Interviewer: The target is the Corynebacterium UPF0102 protein CE1920: MKTEKQKLGAVGENLVATHYVRRGYGIVERNVRYPFGELDLIVEDSDGTTVFVEVKTRRGTGFGAAESVTGRKLTRMRRAATTWLQGRHYREIRFDVVTVVIDPTTGGYVLDHFEGVDDGAR

The starting binder is a nanobody: EVQLVESGGGLVQPGGSLTLSCAASGSISSMLIVAWYRQAPGKKRELVAGITSDGDTFYMDSVKGRFTISRDNAKNSVYLQMNSLRAEDTAVYYCAAYGYSPGRAGYWGQGTLVTVSS

Co-folded model of the target and the binder:
């Protein structure tokens, strides 16, 4: 039986997957896990750019003011991405962060998309 | 495992209509998203239309009002009704389905060719 946290995360991941498909991306893979890092969502845009997406889902009323990715997290994402890319054809890569804040009483949500965070070490 | 087969492509005059079908070997109603993409010669693949598991639909701007995506769960199929076809709609059309299960790439059909020419 899934916990409430696991159920919340799954909803958020599906909302983000839908967000990318609406923008013309194809979904390549989801929930790739390695001992040294993980990739929540991998998508490809129409020009062949591979995008590694970190999905941050939470409940409540906070908006996206605190949604930056730490340098340590970005390092782990890059390590996982490098491993995933071995033996695969790709042109360009990009790292995105997408936050979803879900209001469980209404079912509404706010989605914030932060494109290209791989050079934005903070 | 789901297999997708597109059909309904062909040659049509400008202003004409076609219905594309995407038939699934597994339950299509359990998919998170089913979408149509197209790729014209020398062009990159682009989204055409999609339908979510909840029945929400979305379209690229150039096809809004002309194309309609729908799902028939009894026939385990998704359809793309294409009206008022234009030469720029000429492409191979692909059906893709994305499930809820993690770790699986989407399911894709083989494509069906639509040619719009006078």
């Amino acid at each position: 039986m899934k916990t409430e946290k696991q159920k919340l995360g799954a909803v958020g991941e599906n909302l983000v997957a839908t967000h990318y498909v609406r923008r013309g991306y194809g979904i390549v893979e989801r929930n790739v896990r390695y001992p040294f890092g993980e990739l929540d969502l991998i998508v490809e845009d129409s020009d062949g750019t591979t995008v590694f997406v970190e999905v941050k889902t939470r409940r409540g009323t906070g908006f996206g003011a605190a949604e930056s990715v730490t340098g340590r997290k970005l390092t782990r994402m890059r390590r996982a991405a490098t491993t995933w890319l071995q033996g695969r054809h790709y042109r360009e890569i990009r790292f995105d962060v997408v936050t979803v804040v879900i209001d469980p009483t209404t079912g509404g949500y706010v989605l914030d998309h932060f494109e290209g965070v791989d050079d934005g070490a903070r | 495992e789901v297999q997708l087969v597109e059909s309904g492509g062909g040659l049509v005059q400008p202003g004409g209509s076609l219905t594309l079908s995407c038939a699934a070997s597994g339950s299509i109603s359990s998919m998170l998203i089913v979408a149509w993409y197209r790729q014209a010669p020398g062009k990159k693949r682009e989204l055409v239309a999609g339908i979510t598991s909840d029945g929400d639909t979305f379209y690229m701007d150039s096809v809004k009002g002309r194309f309609t995506i729908s799902r028939d769960n009894a026939k385990n199929s998704v359809y793309l009704q294409m009206n008022s076809l234009r030469a720029e709609d000429t492409a191979v059309y692909y059906c893709a389905a994305y499930g809820y299960s993690p770790g699986r790439a989407g399911y894709w059909g083989q494509g069906t060719l639509v040619t719009v020419s006078s």

Which site are we discussing?

Designer: A target helix spanning Asn14 to Arg22, the strand from Gly26 to Arg30, and nearby loops. Numbering runs sequentially along each chain, without an antibody scheme. Every structure and outcome here is predicted rather than measured. The starting design, which has no reliable pose, is our first parent, meaning the best design so far.

Interviewer: Would one expect the L32Y, I33W, T57V variant to bind less well than that parent?

Designer: Yes, weaker binding is predicted. CDR1 gains two aromatics and CDR2 loses a hydroxyl, but neither design docks convincingly enough to show why that hurts.

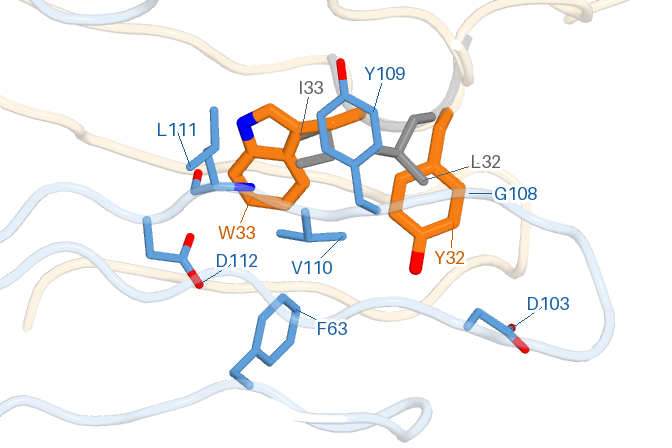
Binder edits L32Y and I33W (old side chains gray, new orange), with the parent laid onto the variant's pose near target Phe63 and Tyr109 (blue). Throughout, dashed lines are the polar contacts of just the one model drawn; the text follows the consensus of the predictions, so the two can differ.

Interviewer: Would I33W alone change binding?

Designer: Yes, it is predicted to weaken it. Placement is uncertain with isoleucine or the bulkier tryptophan, so contacts offer no explanation.

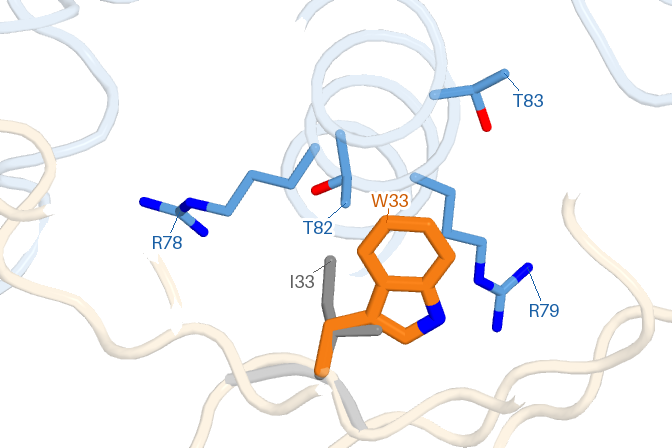
I33W, with the parent laid onto the variant's pose near target Arg78, Arg79 and Thr82.

Interviewer: With F58D in CDR2, is predicted binding tightened or loosened?

Designer: Loosened, by the prediction. A carboxylate replaces an aromatic ring, again with no trustworthy pose before or after.

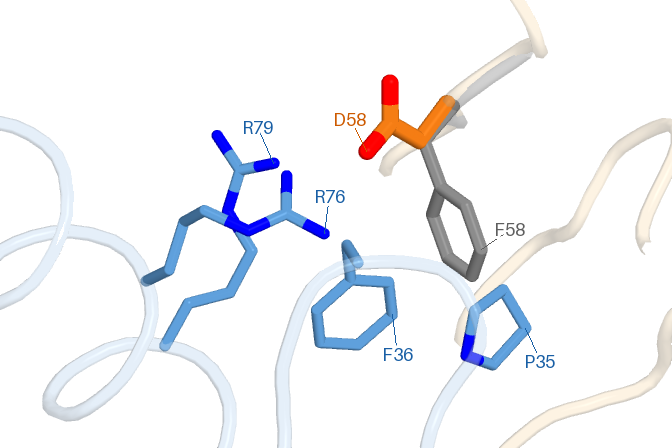
F58D, with the parent laid onto the variant's pose near target Phe36, Arg76 and Arg79.

Interviewer: Would L32S be a step backward?

Designer: No, a predicted step forward, and it becomes the parent. A definite pose appears, with the binder's small, polar Ser32 hydrogen-bonding to target Arg30, which may help settle CDR1.

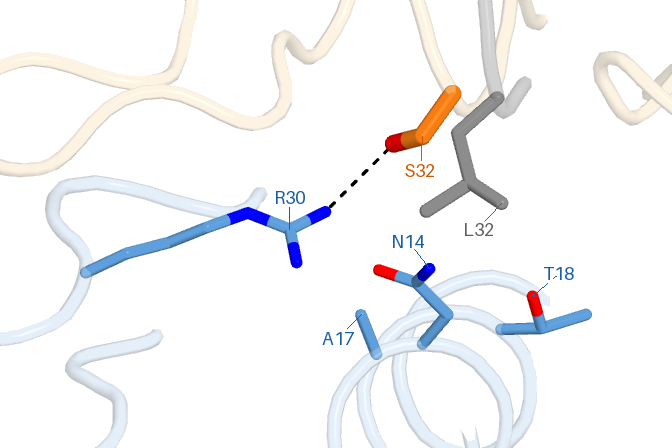
L32S beside target Asn14, Thr18 and Arg30.

Interviewer: Does the I33V variant outperform this parent?

Designer: No, it is predicted to underperform badly. Binder Ile33 rests against Ala17, Thr18 and Val21 on the target helix. With valine the pose becomes uncertain, suggesting this parent needs that extra carbon's reach.

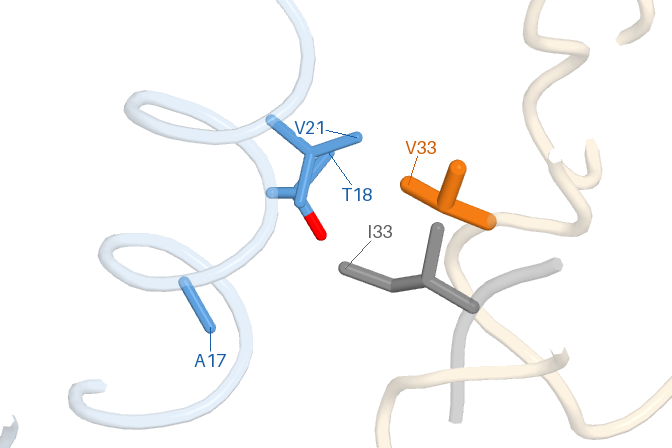
I33V beside target Ala17, Thr18 and Val21.

Interviewer: My colleague expects S32L, Y98W and G103R together to bind more poorly. Do you agree?

Designer: Yes, the prediction is far poorer. In the parent, Ser32 and the backbone of CDR3's Gly103 hydrogen-bond to target Arg30, while Tyr98 covers target Val21, Gly26 and Ile27. The variant has no dependable pose, and no single edit can be blamed.

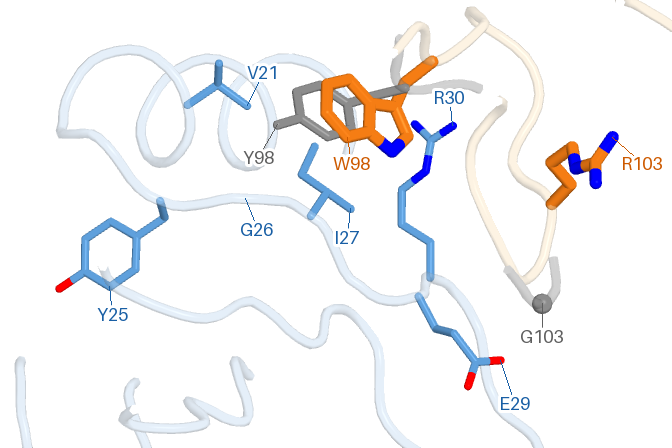
Y98W and G103R near target Val21, Ile27 and Arg30.

Interviewer: Is the variant with G103N alone predicted to bind less well than the parent?

Designer: Yes, much weaker binding is predicted. Binder Gly103 bonds backbone to backbone with target Arg30, and asparagine leaves the docking unresolved. That close approach may require glycine's flexibility or lack of a side chain.

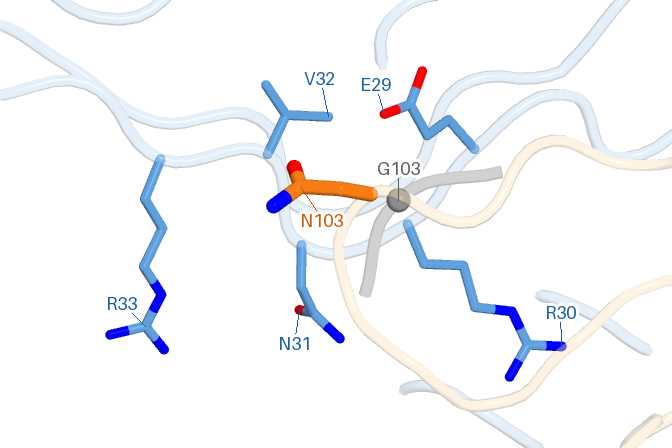
G103N beside target Glu29, Arg30 and Asn31.

Interviewer: Would F58A make any difference?

Designer: Yes, modelled binding is far weaker. Binder Phe58 lies against target Val21 and Arg22. Alanine probably cannot cover that surface, and no clear pose remains.

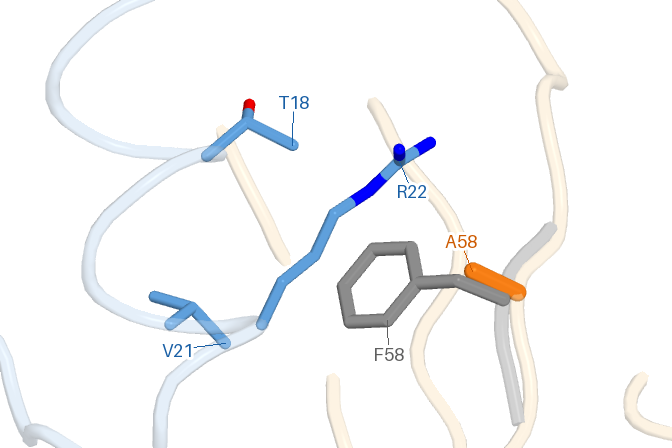
F58A, laid onto the parent's pose near target Thr18, Val21 and Arg22.

Interviewer: Do T57P, Y98P and G103A together tighten or loosen modelled binding?

Designer: They loosen it greatly in the prediction, leaving no settled pose. Binder Thr57 only grazes target Arg22, but the variant also gives up Tyr98's ring and Gly103's flexibility, and prolines constrain the backbone. Any of these could contribute.

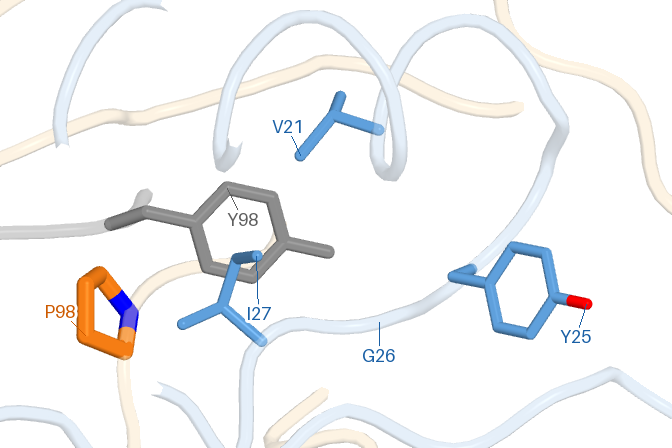
Y98P beside target Val21, Gly26 and Ile27.

Interviewer: Would Y98F be a setback?

Designer: No, a predicted advance, and it is kept. Both rings contact target Val21, Gly26 and Ile27. This largely nonpolar patch may prefer a ring without a hydroxyl, which is costly to bury unpaired.

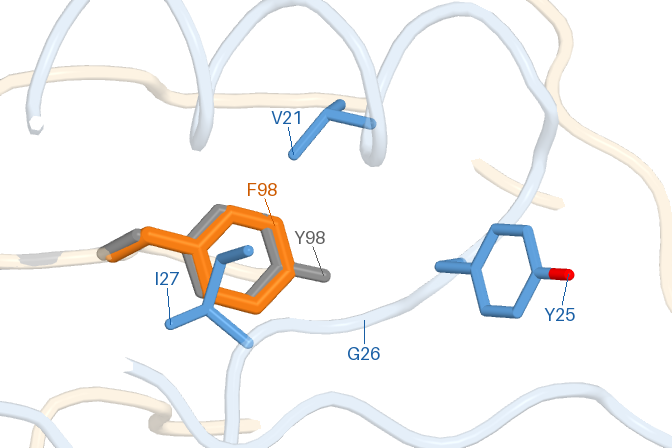
Y98F beside target Val21, Gly26 and Ile27.

Interviewer: Does S32L, restoring leucine, outperform the parent?

Designer: Yes, it is computed to outperform, and carries forward. It trades the hydrogen bond to target Arg30 for packing against target Asn14. Serine wins alongside binder Tyr98 and leucine alongside Phe98, a reversal the contacts don't explain.

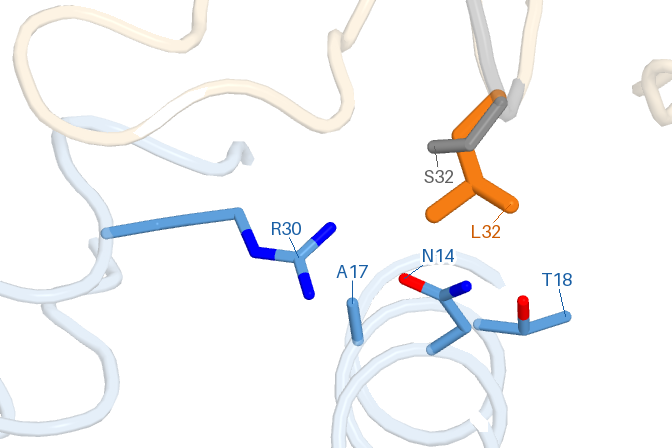
S32L beside target Asn14, Thr18 and Arg30.

Interviewer: Is my colleague right to expect poorer binding from L32I?

Designer: Yes, far poorer binding is predicted. Both isomers touch target Asn14, so the cause is unclear, though isoleucine's branching near the backbone may fit CDR1 awkwardly.

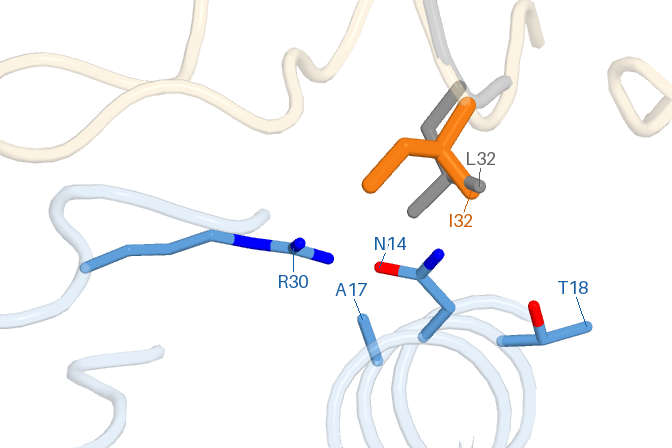
L32I beside target Asn14, Ala17 and Thr18.

Interviewer: Should we expect the A35R variant to bind less well?

Designer: Yes, it is expected to bind much less well. Ala35, in CDR1, just brushes target Val21. With arginine the pose is unreliable, perhaps because a long, charged side chain lacks room there.

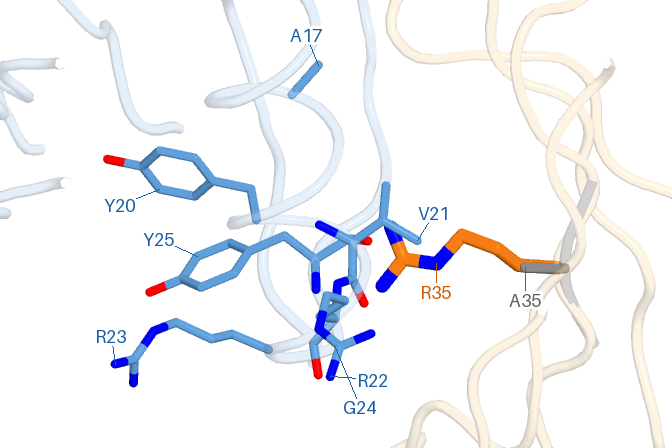
A35R, laid onto the parent's pose near target Tyr20, Val21 and Arg22.

Interviewer: Would Y100E, G103L and R104Q, all in CDR3, alter binding?

Designer: Yes, predicted binding falls steeply. Binder Tyr100 packs against target Asn14, which glutamate scarcely reaches. Position 103 loses its backbone bond to target Arg30, while 104 stays peripheral. Binder Pro102 also loses its contact with target Asn31, and binder Ala105 its hold on target Val28 and Arg30, suggesting the edits collectively loosen CDR3 from the strand.

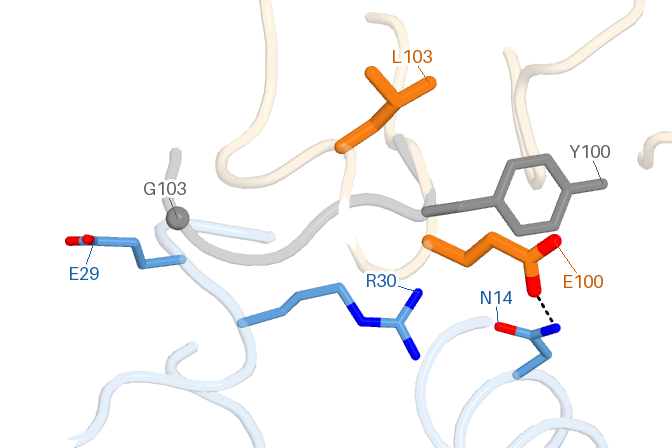
Y100E and G103L near target Asn14, Glu29 and Arg30.

Interviewer: With I33V, Y100F and S101G, is predicted binding tighter or looser?

Designer: Tighter, as modelled, and all three are kept. Binder Phe100 retains the packing against target Asn14 and adds a backbone hydrogen bond to target Arg30, which position 101 still only skims. Binder Val33 keeps target Thr18 but loses Val21, and binder Pro102 leaves target Asn31. Glycine might help the loop adjust, but the credit can't be divided. Valine, costly in an earlier parent, is tolerated in this combination.

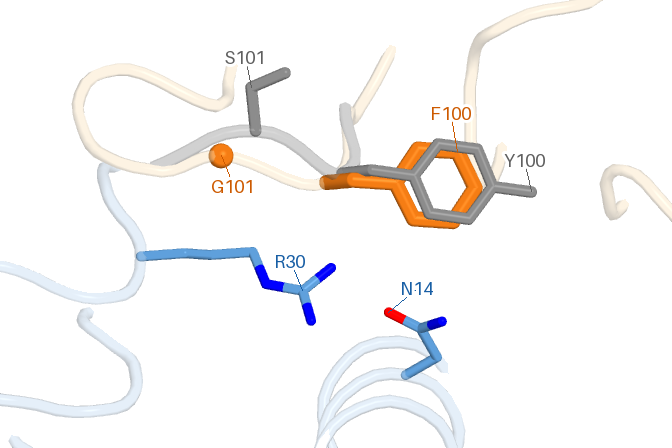
Y100F and S101G beside target Asn14 and Arg30.

Interviewer: Would T52F, D56Y and F98M be a step backward?

Designer: Yes, predicted binding worsens sharply, with no credible pose. CDR2's Thr52 hardly meets target Thr18, and its Asp56 has no consistent partner. Added bulk there, losing binder Phe98's ring against the target, or both could be responsible.

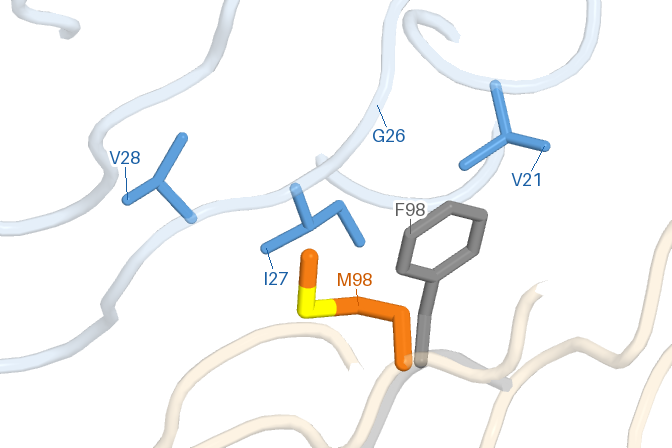
F98M, laid onto the parent's pose near target Val21, Gly26 and Ile27.

Interviewer: Does the L32F, F98Y, R104K variant beat the parent?

Designer: No, it is predicted to fall far short, and its placement is uncertain. It enlarges the side chain facing target Asn14, restores the hydroxyl near target Val21, and shortens one that grazes target Val28 and Glu29. Their effects can't be separated.

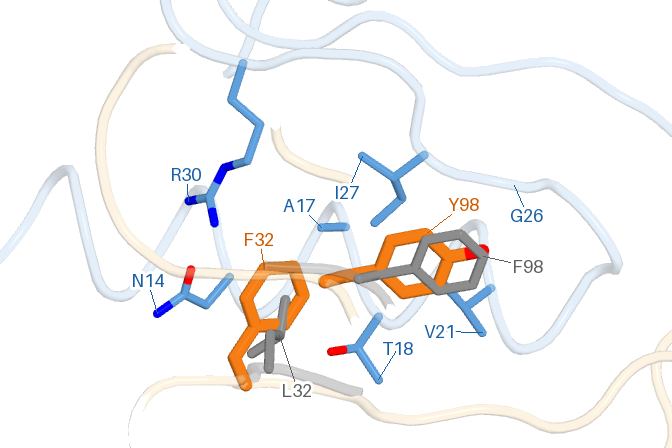
L32F and F98Y near target Asn14, Val21 and Ile27.

Interviewer: My colleague expects L32Y to bind more poorly. What is your view?

Designer: The prediction agrees, by a wide margin. Tyrosine keeps leucine's packing against target Asn14, hydrogen-bonds to that residue's backbone, and adds packing and a hydrogen bond with target Thr18. Binder Arg45 also reaches target Ser46, but binder Val33 loses Thr18. The ring may displace its neighbour, so extra contacts need not mean a better fit.

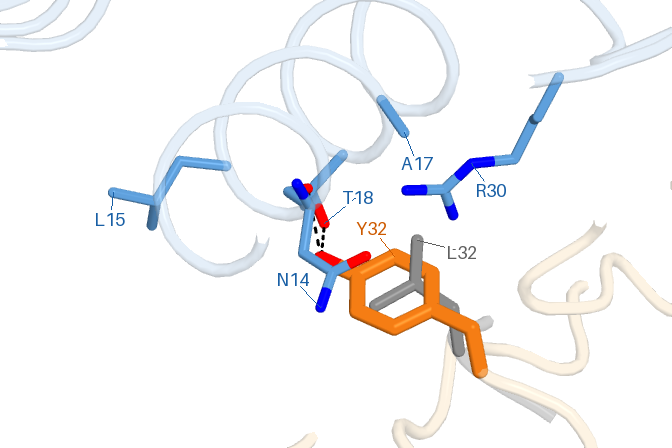
L32Y beside target Asn14, Ala17 and Thr18.

Interviewer: Which design comes out best overall?

Designer: The one carrying I33V, Y98F, Y100F and S101G, predicted to bind far better than the start: EVQLVESGGGLVQPGGSLTLSCAASGSISSMLVVAWYRQAPGKKRELVAGITSDGDTFYMDSVKGRFTISRDNAKNSVYLQMNSLRAEDTAVYYCAAFGFGPGRAGYWGQGTLVTVSS

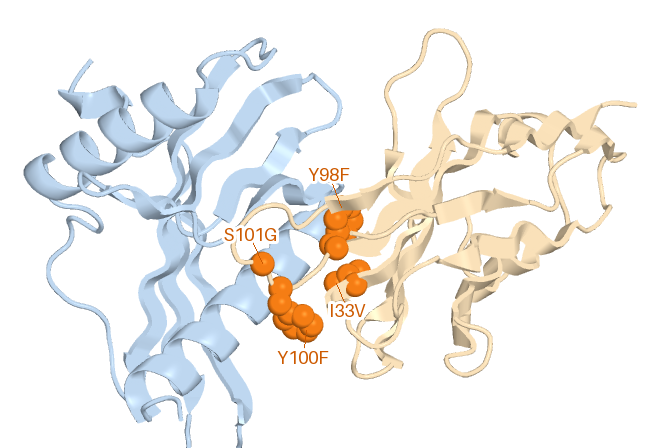
The final complex, target pale blue and binder pale orange, with side chains that differ from the start as orange spheres.

Interviewer: So what does this target want from a binder?

Designer: The predictions favor nonpolar packing along its helix and backbone pairing along its strand. For packing, they favor binder Leu32 and Phe100 against target Asn14, an aliphatic residue at 33 against target Thr18, and binder Phe58 and Phe98 around target Val21. Along the strand, binder Gly99, Phe100 and Gly103 make backbone hydrogen bonds to target Arg30, as Ala105 and Gly106 do to target Val28.

The framework adds contacts that no variant tests: Tyr37 bonds to the backbone of target Tyr25, Leu47 leans on target Arg22, and Lys44 forms a salt bridge with target Asp47.

In the binder, the predictions argue against replacing Gly103, removing the ring at 58, or putting arginine at 35, tryptophan at 33, or isoleucine or tyrosine at 32. Preferences at 32 and 33 appear to depend on CDR3, so judge those loops together.